Interviewer: The target is an RNA-directed DNA polymerase from Tanacetum cinerariifolium, possibly just one domain of it.

Target sequence: MQTQTSNTLHNAIMEAGSKDRPPMLAPGNYVQWKSRIKRYIDTKPNHELIHYCLENPPYELGWKDKRVPNSDGNLTTTTERVFETYKNVTQDIRDQLNTEAEAVQIILTGIDNDIYSTVNACPNACEIWKAIERLKQGESINVQDL

Starting minibinder: NLEEFEKIRKAFEEELSEKEKLLQEFEDDDDDDDDDRNEAFLELLREYWIVRQEFMQIEKELEQFLKANQ

Predicted starting complex, target first:
């Protein structure tokens, strides 16, 4: 089952965080919105990692060899392969996963349902960010013809 | 090893579906001026995006595994 990207979920996302909302993208204002989103991000303690998430794919969870503890809890030299999850990775990686989630939320909170339906299949913040740019650059070109 | 991939993938898929349902229940409840409820929603949403990352990565790994073993 693929990730659900319905308008119902997006409406819930947009209604979240009533006290600290990212800027909303208005028609004809993509360039200003992009700048405002980046300034909004600059107010966050983890702003450098959030900016990174917009421009780069996230940390790739994968299979790792982990030492097996004995009955006393001491690590042995025996290993087993485990798939990395939020719960079994280092705090540094958890911080990256948390920041990726925050980056996605910031972008999706700032767009309307029409744009959301266009980008809802994107796997991460970087792909969503690129998809919005491509969509709005196409509109800017068309408007310039007027 | 394919069986283990599918077991993990299915577990993440089920968790993702459960969290999506819970998120929709928050929207249907128009009590959005409750600060404790807003914090619970934001935490659930963060968890949802994290599980989504886990799910998408295990699907990618499974796809690569199948390609390499065919």
């Amino acid at each position: 089952m693929q990730t659900q990207t319905s308008n119902t979920l997006h409406n819930a996302i947009m209604e979240a965080g009533s006290k600290d909302r990212p800027p909303m993208l208005a028609p004809g204002n993509y360039v200003q919105w992009k700048s405002r989103i980046k300034r909004y991000i600059d107010t966050k303690p983890n702003h450098e990692l959030i900016h990174y998430c917009l421009e780069n794919p996230p940390y790739e969870l994968g299979w790792k060899d982990k030492r097996v503890p004995n009955s006393d809890g001491n690590l042995t030299t025996t290993t087993e392969r485990v798939f990395e999850t939020y719960k079994n990775v280092t705090q540094d990686i958890r911080d990256q996963l948390n920041t990726e989630a925050e980056a996605v939320q910031i972008i999706l909170t700032g767009i309307d349902n029409d744009i959301y339906s266009t980008v809802n299949a994107c796997p991460n913040a970087c792909e969503i960010w690129k998809a919005i740019e491509r969509l709005k650059q196409g509109e800017s070109i068309n408007v310039q013809d007027l | 090893n394919l069986e283990e991939f599918e077991k993990i993938r299915k577990a993440f898929e089920e968790e993702l579906s459960e969290k999506e349902k819970l998120l929709q229940e928050f929207e249907d409840d128009d009590d959005d001026d409750d600060d404790d409820r807003n914090e619970a929603f934001l935490e659930l949403l963060r968890e949802y995006w994290i599980v989504r990352q886990e799910f998408m990565q295990i699907e990618k790994e499974l796809e690569q595994f199948l390609k390499a073993n065919q």

Designer: Every structure here, and every gain, loss or tie, is a computational estimate rather than a measurement.

Interviewer: The first trial is Ile50Phe + Gln53Ser + Glu59Pro, in the binder's second helix. Ile50 rests against target Tyr86, Gln53 against target Glu100, and Glu59 has no lasting contact. Is the variant better, worse or the same?

Designer: Far worse, by prediction, so the starting sequence remains the working design. No reliable bound arrangement emerges. Proline may disrupt the helix, but the three effects cannot be separated.

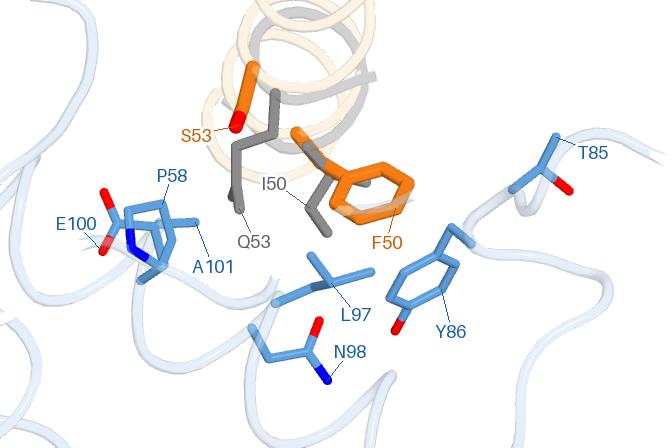
Gln53Ser and Ile50Phe, overlaid on the earlier design's pose near target Tyr86, Leu97 and Glu100, with old side chains gray, new ones orange and target residues blue. Here and below, any dashes link polar atoms that lie close in one sampled model; the text follows the consensus of the predictions, so the two can differ.

Interviewer: Phe41, in the second helix, lies against target Ala12 and Ala16. If I can only afford improvements, does Phe41Leu qualify?

Designer: It does: predicted binding goes up, and this becomes the working design. Leucine keeps both alanine contacts and adds target Glu15. Binder Arg37 gains a salt bridge to that glutamate, and binder Asn38 hydrogen-bonds to the target backbone. Alanines offer a shallow surface, so a smaller side chain probably lets the helix settle more snugly.

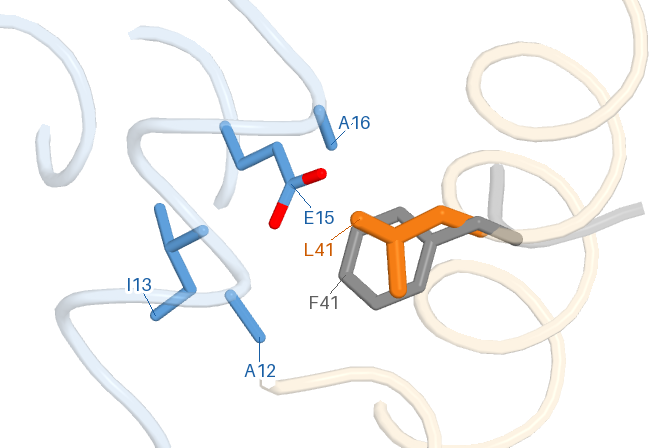
Phe41Leu beside target Ala12, Ile13, Glu15 and Ala16.

Interviewer: In the first helix, Leu23 grazes target Leu9 and Ala12, and Glu27 hydrogen-bonds to target Asn11. Ala40, in the second, makes no regular contact. Is Leu23Ile + Glu27Met + Ala40Lys likely to be harmful?

Designer: No, it is predicted to help, and all three edits join the working design. Met27 spreads across target Thr8, Asn11, Ala12 and Glu15, while Ile23 still only grazes and Lys40 stays clear. Replacing an acid near target Glu15 with a flexible nonpolar chain is a plausible reason, though that edit is not isolated.

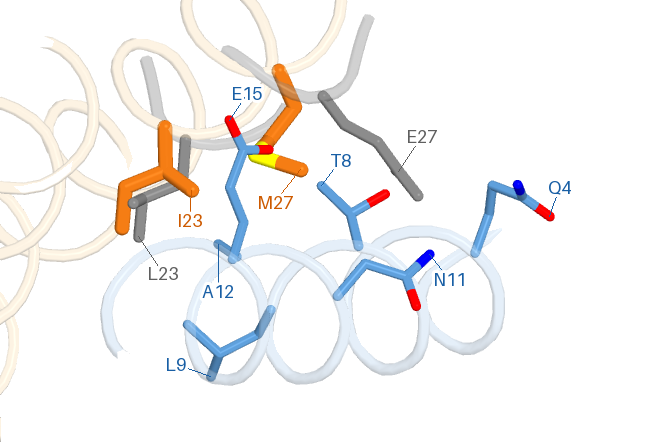
Glu27Met and Leu23Ile near target Thr8, Leu9, Asn11, Ala12 and Glu15.

Interviewer: Gln53 touches target Glu100 and now hydrogen-bonds to the backbone of target Leu97. Binder Glu63 and Gln64 have no steady partners. Can Gln53Leu + Glu63Lys + Gln64Glu be regarded as beneficial?

Designer: No, it is computed to make little difference, and is not kept. Leu53 still meets target Glu100 but cannot make the hydrogen bond, which suggests that bond is dispensable. The other two remain out of contact.

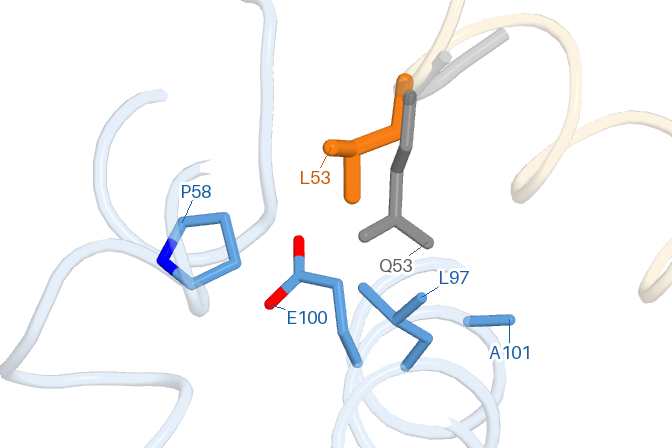
Gln53Leu near target Pro58, Leu97 and Glu100.

Interviewer: Ile58, in the second helix, sits against target Phe83. What happens to affinity with Ile58Lys?

Designer: Predicted affinity falls, so isoleucine stays. Lysine still reaches the ring, but binder Gln53 and Gln57 lose their hydrogen bonds to the target backbone. A charged, flexible chain probably fits this hydrophobic spot less well.

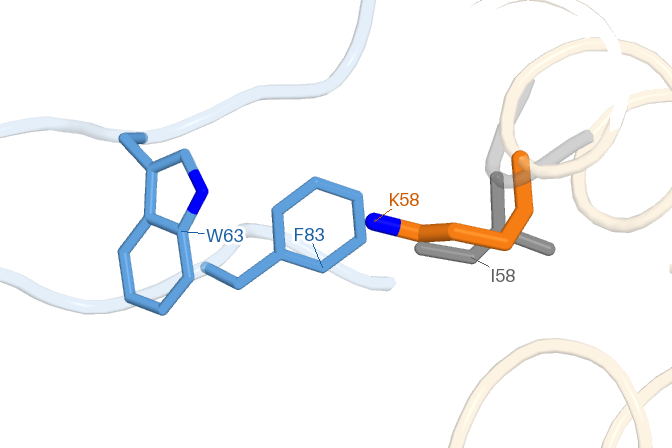
Ile58Lys beside target Trp63 and Phe83.

Interviewer: Binder Glu61 brushes target Leu61, Gly62, Trp63 and Phe83. How does Glu61Gln compare with the working design?

Designer: About the same in the model, so it is set aside. Glutamine hydrogen-bonds to the backbone of target Leu61 and leans on target Phe83. Binder Gln53 and Gln57 give up contacts, which may offset that.

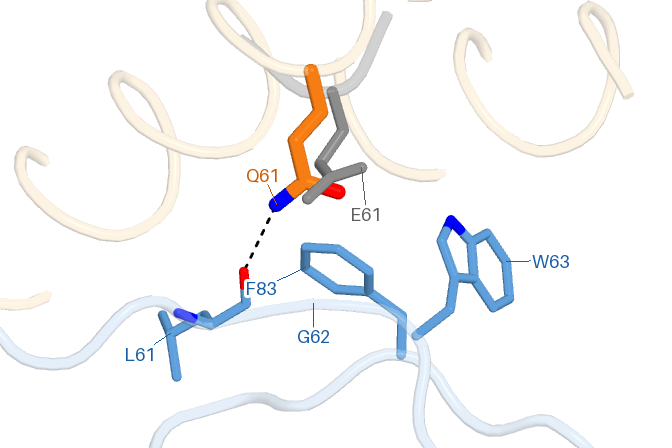
Glu61Gln near target Leu61, Gly62, Trp63 and Phe83.

Interviewer: Asn38 hydrogen-bonds to target Ser18 and the Glu15 backbone. Trp49, midway along the second helix, covers target Ile13, Ala101, Val104 and Leu108. Glu61 makes only glancing contacts. Is Asn38Ala + Trp49Phe + Glu61Gln worth paying for?

Designer: No, predicted binding is flat, and none is adopted. Phe49 covers the same hydrophobic patch, so a smaller ring seems adequate. Ala38 trades its hydrogen bonds for contact with target Ala16, and Gln61 again bonds to the target backbone.

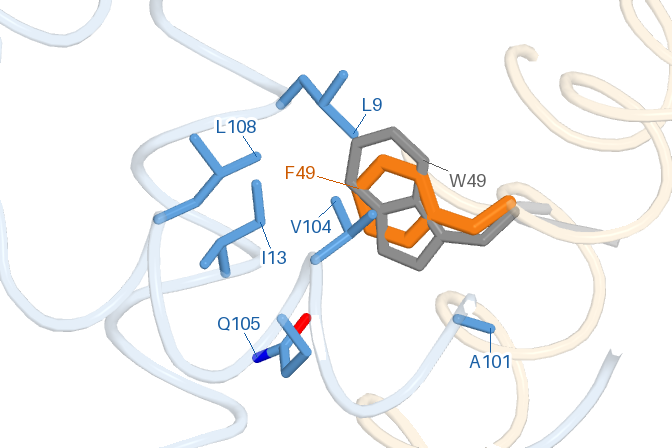
Trp49Phe against target Ile13, Ala101, Val104 and Leu108.

Interviewer: Phe5, in the first helix, touches target Trp63. Trp49 occupies its hydrophobic patch, and Met56, further along, meets target Pro123. Might Phe5Tyr + Trp49Phe + Met56Phe do harm?

Designer: It is predicted to be neutral, and the working design stands. Tyr5 adds a hydrogen bond to target Trp63, Phe49 holds the patch and reaches target Gln105, and Phe56 stays on the proline. Each apparently does much the same job as before.

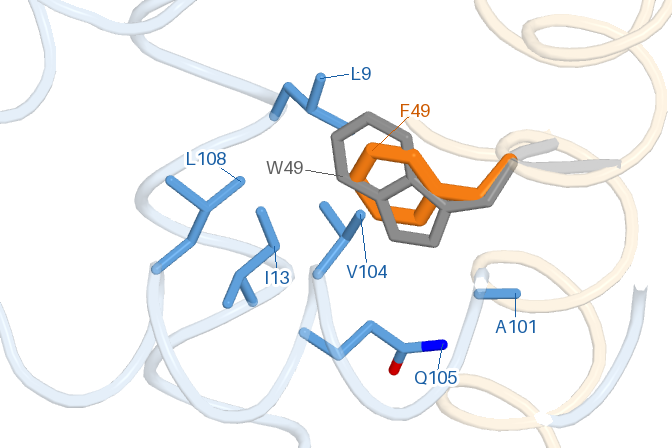
Trp49Phe among target Ile13, Ala101, Val104, Gln105 and Leu108.

Interviewer: Is Phe5Tyr beneficial by itself, where phenylalanine lies against target Trp63?

Designer: No, its computed effect is negligible, so Phe5 stays. The packing persists and the hydrogen bond reappears. That bond may merely replace one with water, leaving little net gain.

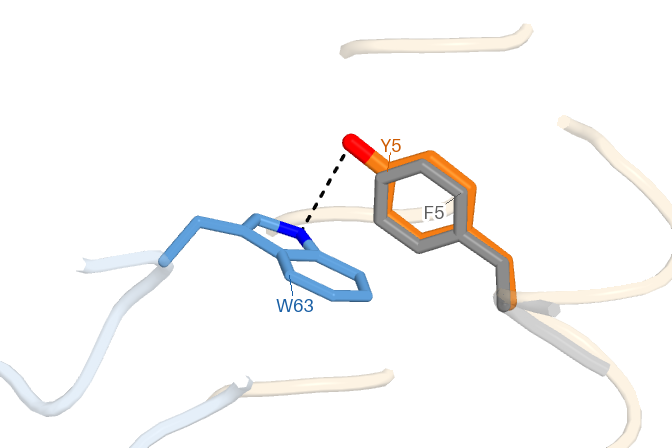
Phe5Tyr beside target Trp63.

Interviewer: Asn38 bonds to target Glu15 and Ser18, Arg46 hydrogen-bonds to target Tyr86 and Asn98, and Ile58 contacts target Phe83. What does Asn38Ala + Arg46Gln + Ile58Lys do to affinity?

Designer: Modelled affinity drops, and the set is discarded. Ala38 touches only target Ala16, the shorter Gln46 finds no steady partner, and Lys58 stays on target Phe83. Ile58Lys is unfavorable alone, so this does not establish a cost for losing Arg46.

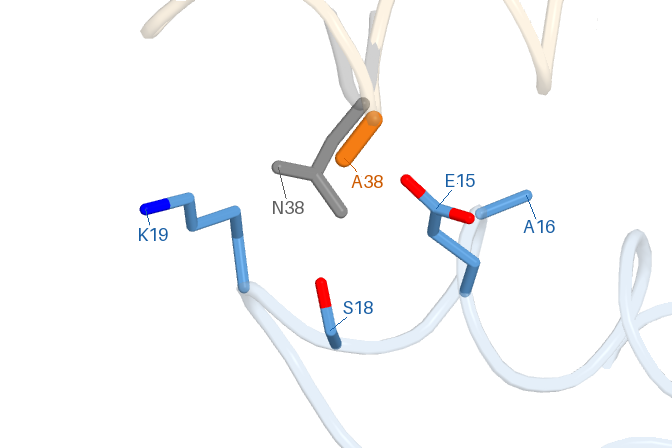
Asn38Ala near target Glu15, Ala16, Ser18 and Lys19.

Interviewer: Met56 rests on target Pro123. Is Met56Phe alone better, worse or the same?

Designer: The same, by prediction, so methionine remains. Phenylalanine makes the same contact, suggesting that either large nonpolar side chain can cover the proline.

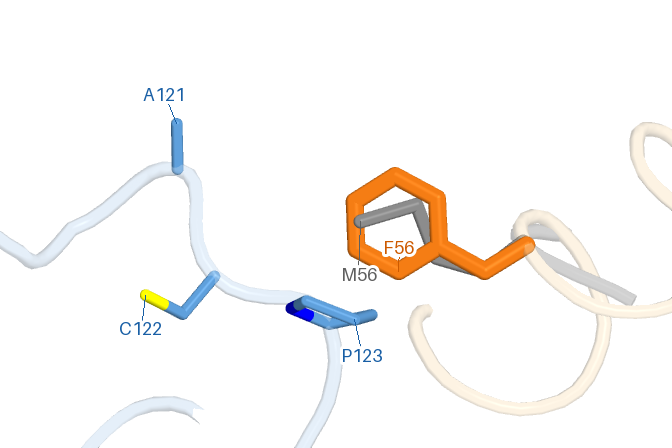
Met56Phe near target Ala121, Cys122 and Pro123.

Interviewer: Met27 spans target Thr8, Asn11, Ala12 and Glu15. In the second helix, Tyr48 touches target Leu9 and Ile50 touches target Tyr86. Would Met27Arg + Tyr48Leu + Ile50Leu earn a place on a tight budget?

Designer: No, predicted binding goes down sharply, and it is dropped. The model finds no dependable pose, so contacts cannot explain it. Three packing positions change together, and none can be singled out.

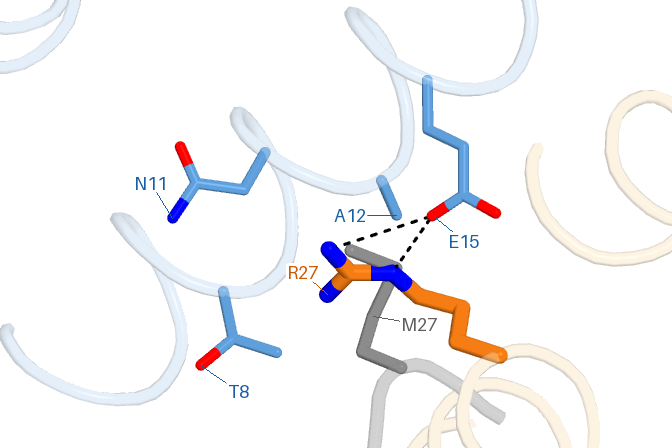
Met27Arg near target Thr8, Asn11, Ala12 and Glu15.

Interviewer: Binder Glu4 lies against target Trp63, and Met27 reaches target Glu15. Gln57, in the second helix, touches target Glu60, Leu61 and Phe83, and hydrogen-bonds to the Leu61 backbone. Is Glu4Lys + Met27Arg + Gln57Glu likely to hurt?

Designer: Yes, it is predicted to, and is not carried forward. Arg27 forms a salt bridge with target Glu15, but Lys4 hardly reaches the tryptophan. Glu57 loses the backbone bond and puts negative charge near target Glu60. Those changes may outweigh the bridge.

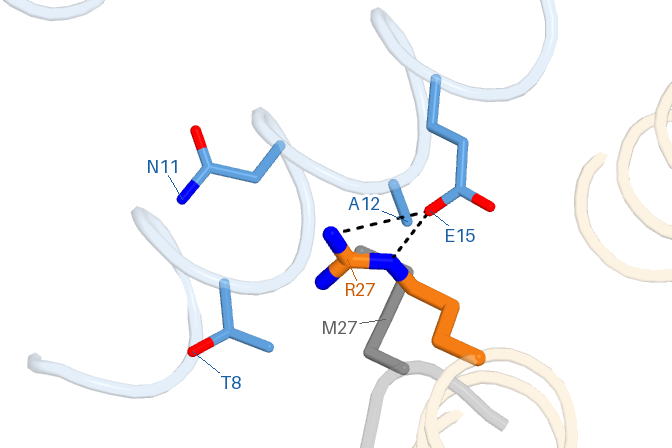
Met27Arg beside target Thr8, Asn11, Ala12 and Glu15.

Interviewer: Given Gln57's packing and its bond to target Leu61, can Gln57Val be considered beneficial?

Designer: No, it is computed to be detrimental, so glutamine stays. Valine touches only target Leu61, and neighboring binder Gln53 and Glu54 lose contacts too. It probably lacks both the reach and the amide that suit this target loop.

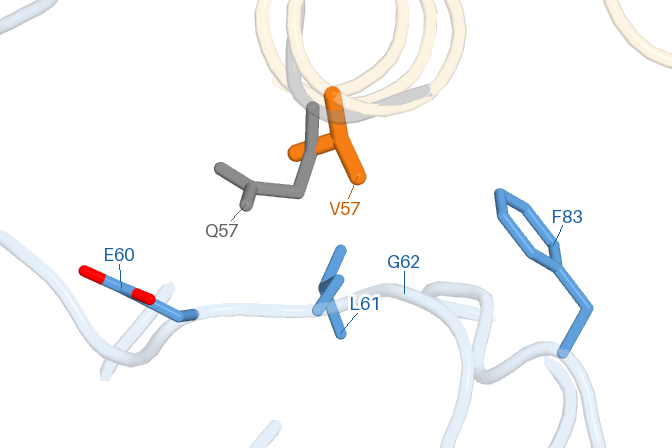
Gln57Val near target Glu60, Leu61, Gly62 and Phe83.

Interviewer: Ile23 skims target Leu9 and Ala12, Gln24 hydrogen-bonds to target Thr8, and Gln53 meets target Leu97 and Glu100. Where does affinity go with Ile23Phe + Gln24Glu + Gln53Phe?

Designer: Down, in the prediction, leaving the working design unchanged. Phe23 packs against target Leu9, and Phe53 against target Pro58, Leu61 and Leu97. However, Glu24 loses the hydrogen bond, and binder Gln57 parts from target Glu60 and Phe83. The added bulk may displace useful contacts, though the cause is unresolved.

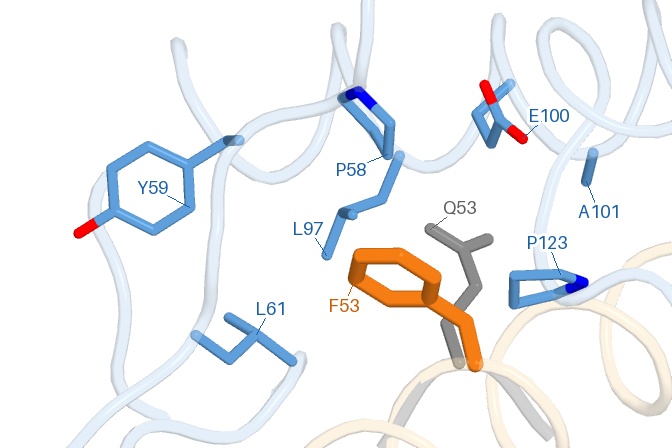
Gln53Phe near target Pro58, Leu61, Leu97 and Glu100.

Interviewer: Trp49 covers target Ile13, Ala101, Val104 and Leu108. Does Trp49Tyr come out ahead, behind or level?

Designer: Level, by prediction, so tryptophan is retained. Tyrosine loses target Leu108 but holds the rest. As with phenylalanine, a single aromatic ring seems sufficient.

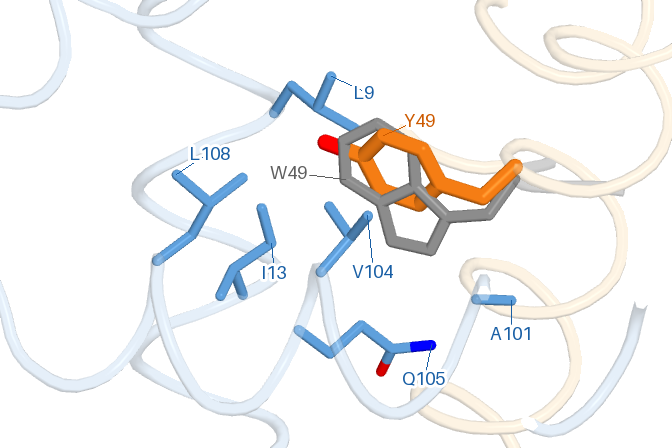
Trp49Tyr against target Ile13, Ala101, Val104 and Leu108.

Interviewer: Glu4 contacts target Trp63, Trp49 fills the same patch, and Met56 covers target Pro123. If I only pay for gains, does Glu4Tyr + Trp49Ile + Met56Ser qualify?

Designer: No, predicted binding falls a long way, and it is rejected. Tyr4 keeps the tryptophan contact, but Ile49 misses target Ile13 and Leu108, and Ser56 scarcely reaches the proline. Binder Ile8 and Phe12 also leave target Phe83. Shrinking two large side chains together may undermine the fit.

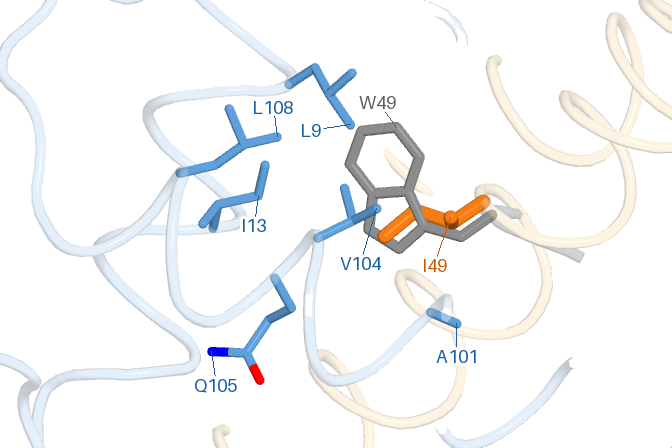
Trp49Ile near target Ile13, Ala101, Val104, Gln105 and Leu108.

Interviewer: Met27 lies across target Thr8, Asn11, Ala12 and Glu15, Gln57 bonds to target Leu61, and Ile58 meets target Phe83. Should I expect harm from Met27Glu + Gln57His + Ile58Leu?

Designer: Yes, the prediction is worse, so none is kept. Glu27 packs only against target Ala12 and brings like charge near target Glu15. His57 loses the backbone bond and target Phe83. Leu58 keeps that ring, though binder Ile8 loses it. Repulsion and lost contacts could both contribute.

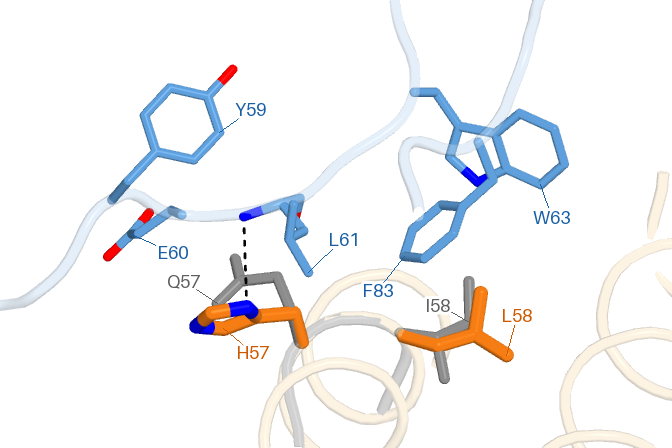
Gln57His and Ile58Leu near target Glu60, Leu61, Trp63 and Phe83.

Interviewer: Met27 touches target Glu15 and its neighbors. In the second helix, Leu45 packs against target Ala12 and Ile13, and Lys60 forms a salt bridge with target Glu60. Is Met27Glu + Leu45Ile + Lys60Asp beneficial?

Designer: No, it is predicted to be strongly detrimental, and is discarded. Glu27 again sits near target Glu15, and Asp60 loses the bridge. Ile45 adds target Leu9, but binder Asn38 and Arg46 each lose a hydrogen bond. Adding acids near two target glutamates is a likely contributor.

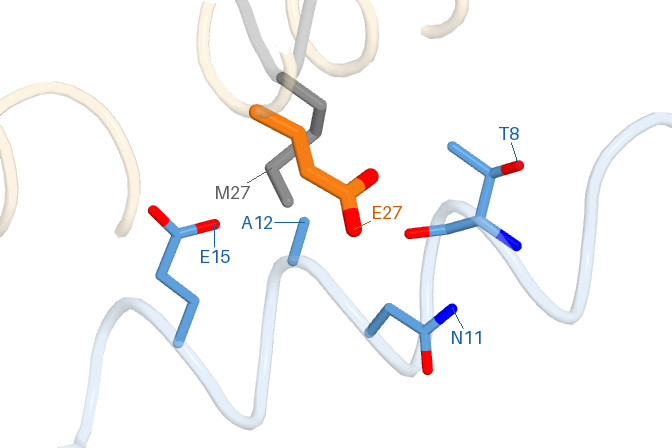
Met27Glu beside target Thr8, Asn11, Ala12 and Glu15.

Interviewer: Which design is best overall?

Designer: The one carrying Leu23Ile + Glu27Met + Ala40Lys + Phe41Leu. It has a confidently modelled interface and is predicted to bind far better than the start.

Its sequence: NLEEFEKIRKAFEEELSEKEKLIQEFMDDDDDDDDDRNEKLLELLREYWIVRQEFMQIEKELEQFLKANQ

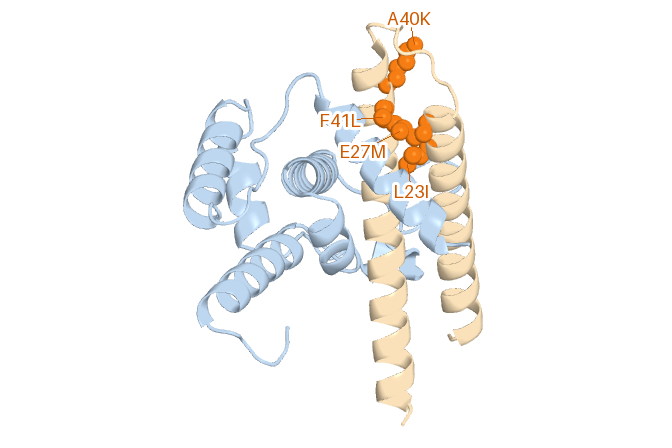
The whole final complex, with the target pale blue, the binder pale orange and side chains that differ from the start shown as orange spheres.

Interviewer: What does this target want from a binder?

Designer: The predictions favor nonpolar cover for the target helix around Ala12. Binder position 41 does better with leucine than phenylalanine, flanked by Leu45 and Met27, although methionine's benefit is seen only alongside other edits. Binder position 49 appears to want an aromatic ring over target Ile13, Ala101 and Val104, and position 56 accepts methionine or phenylalanine on target Pro123. Target Trp63 and Phe83 are covered by binder Phe5, Ile8, Phe12 and Ile58.

Among polar contacts, the predictions favor binder Gln57, whose long side chain both packs and bonds to the target Leu61 backbone. The best design also pairs binder Arg37 and Lys60 with target Glu15 and Glu60, and binder Arg46 with target Tyr86 and Asn98, though their separate contributions are unknown.

They argue against lysine at binder position 58 and valine at 57. Less certainly, since the edits come in groups, they disfavor acids at 27, 57 and 60, shrinking 49 and 56 together, and proline within the second helix. An extra hydrogen bond, as at binder position 5 or 61, brings no predicted gain by itself.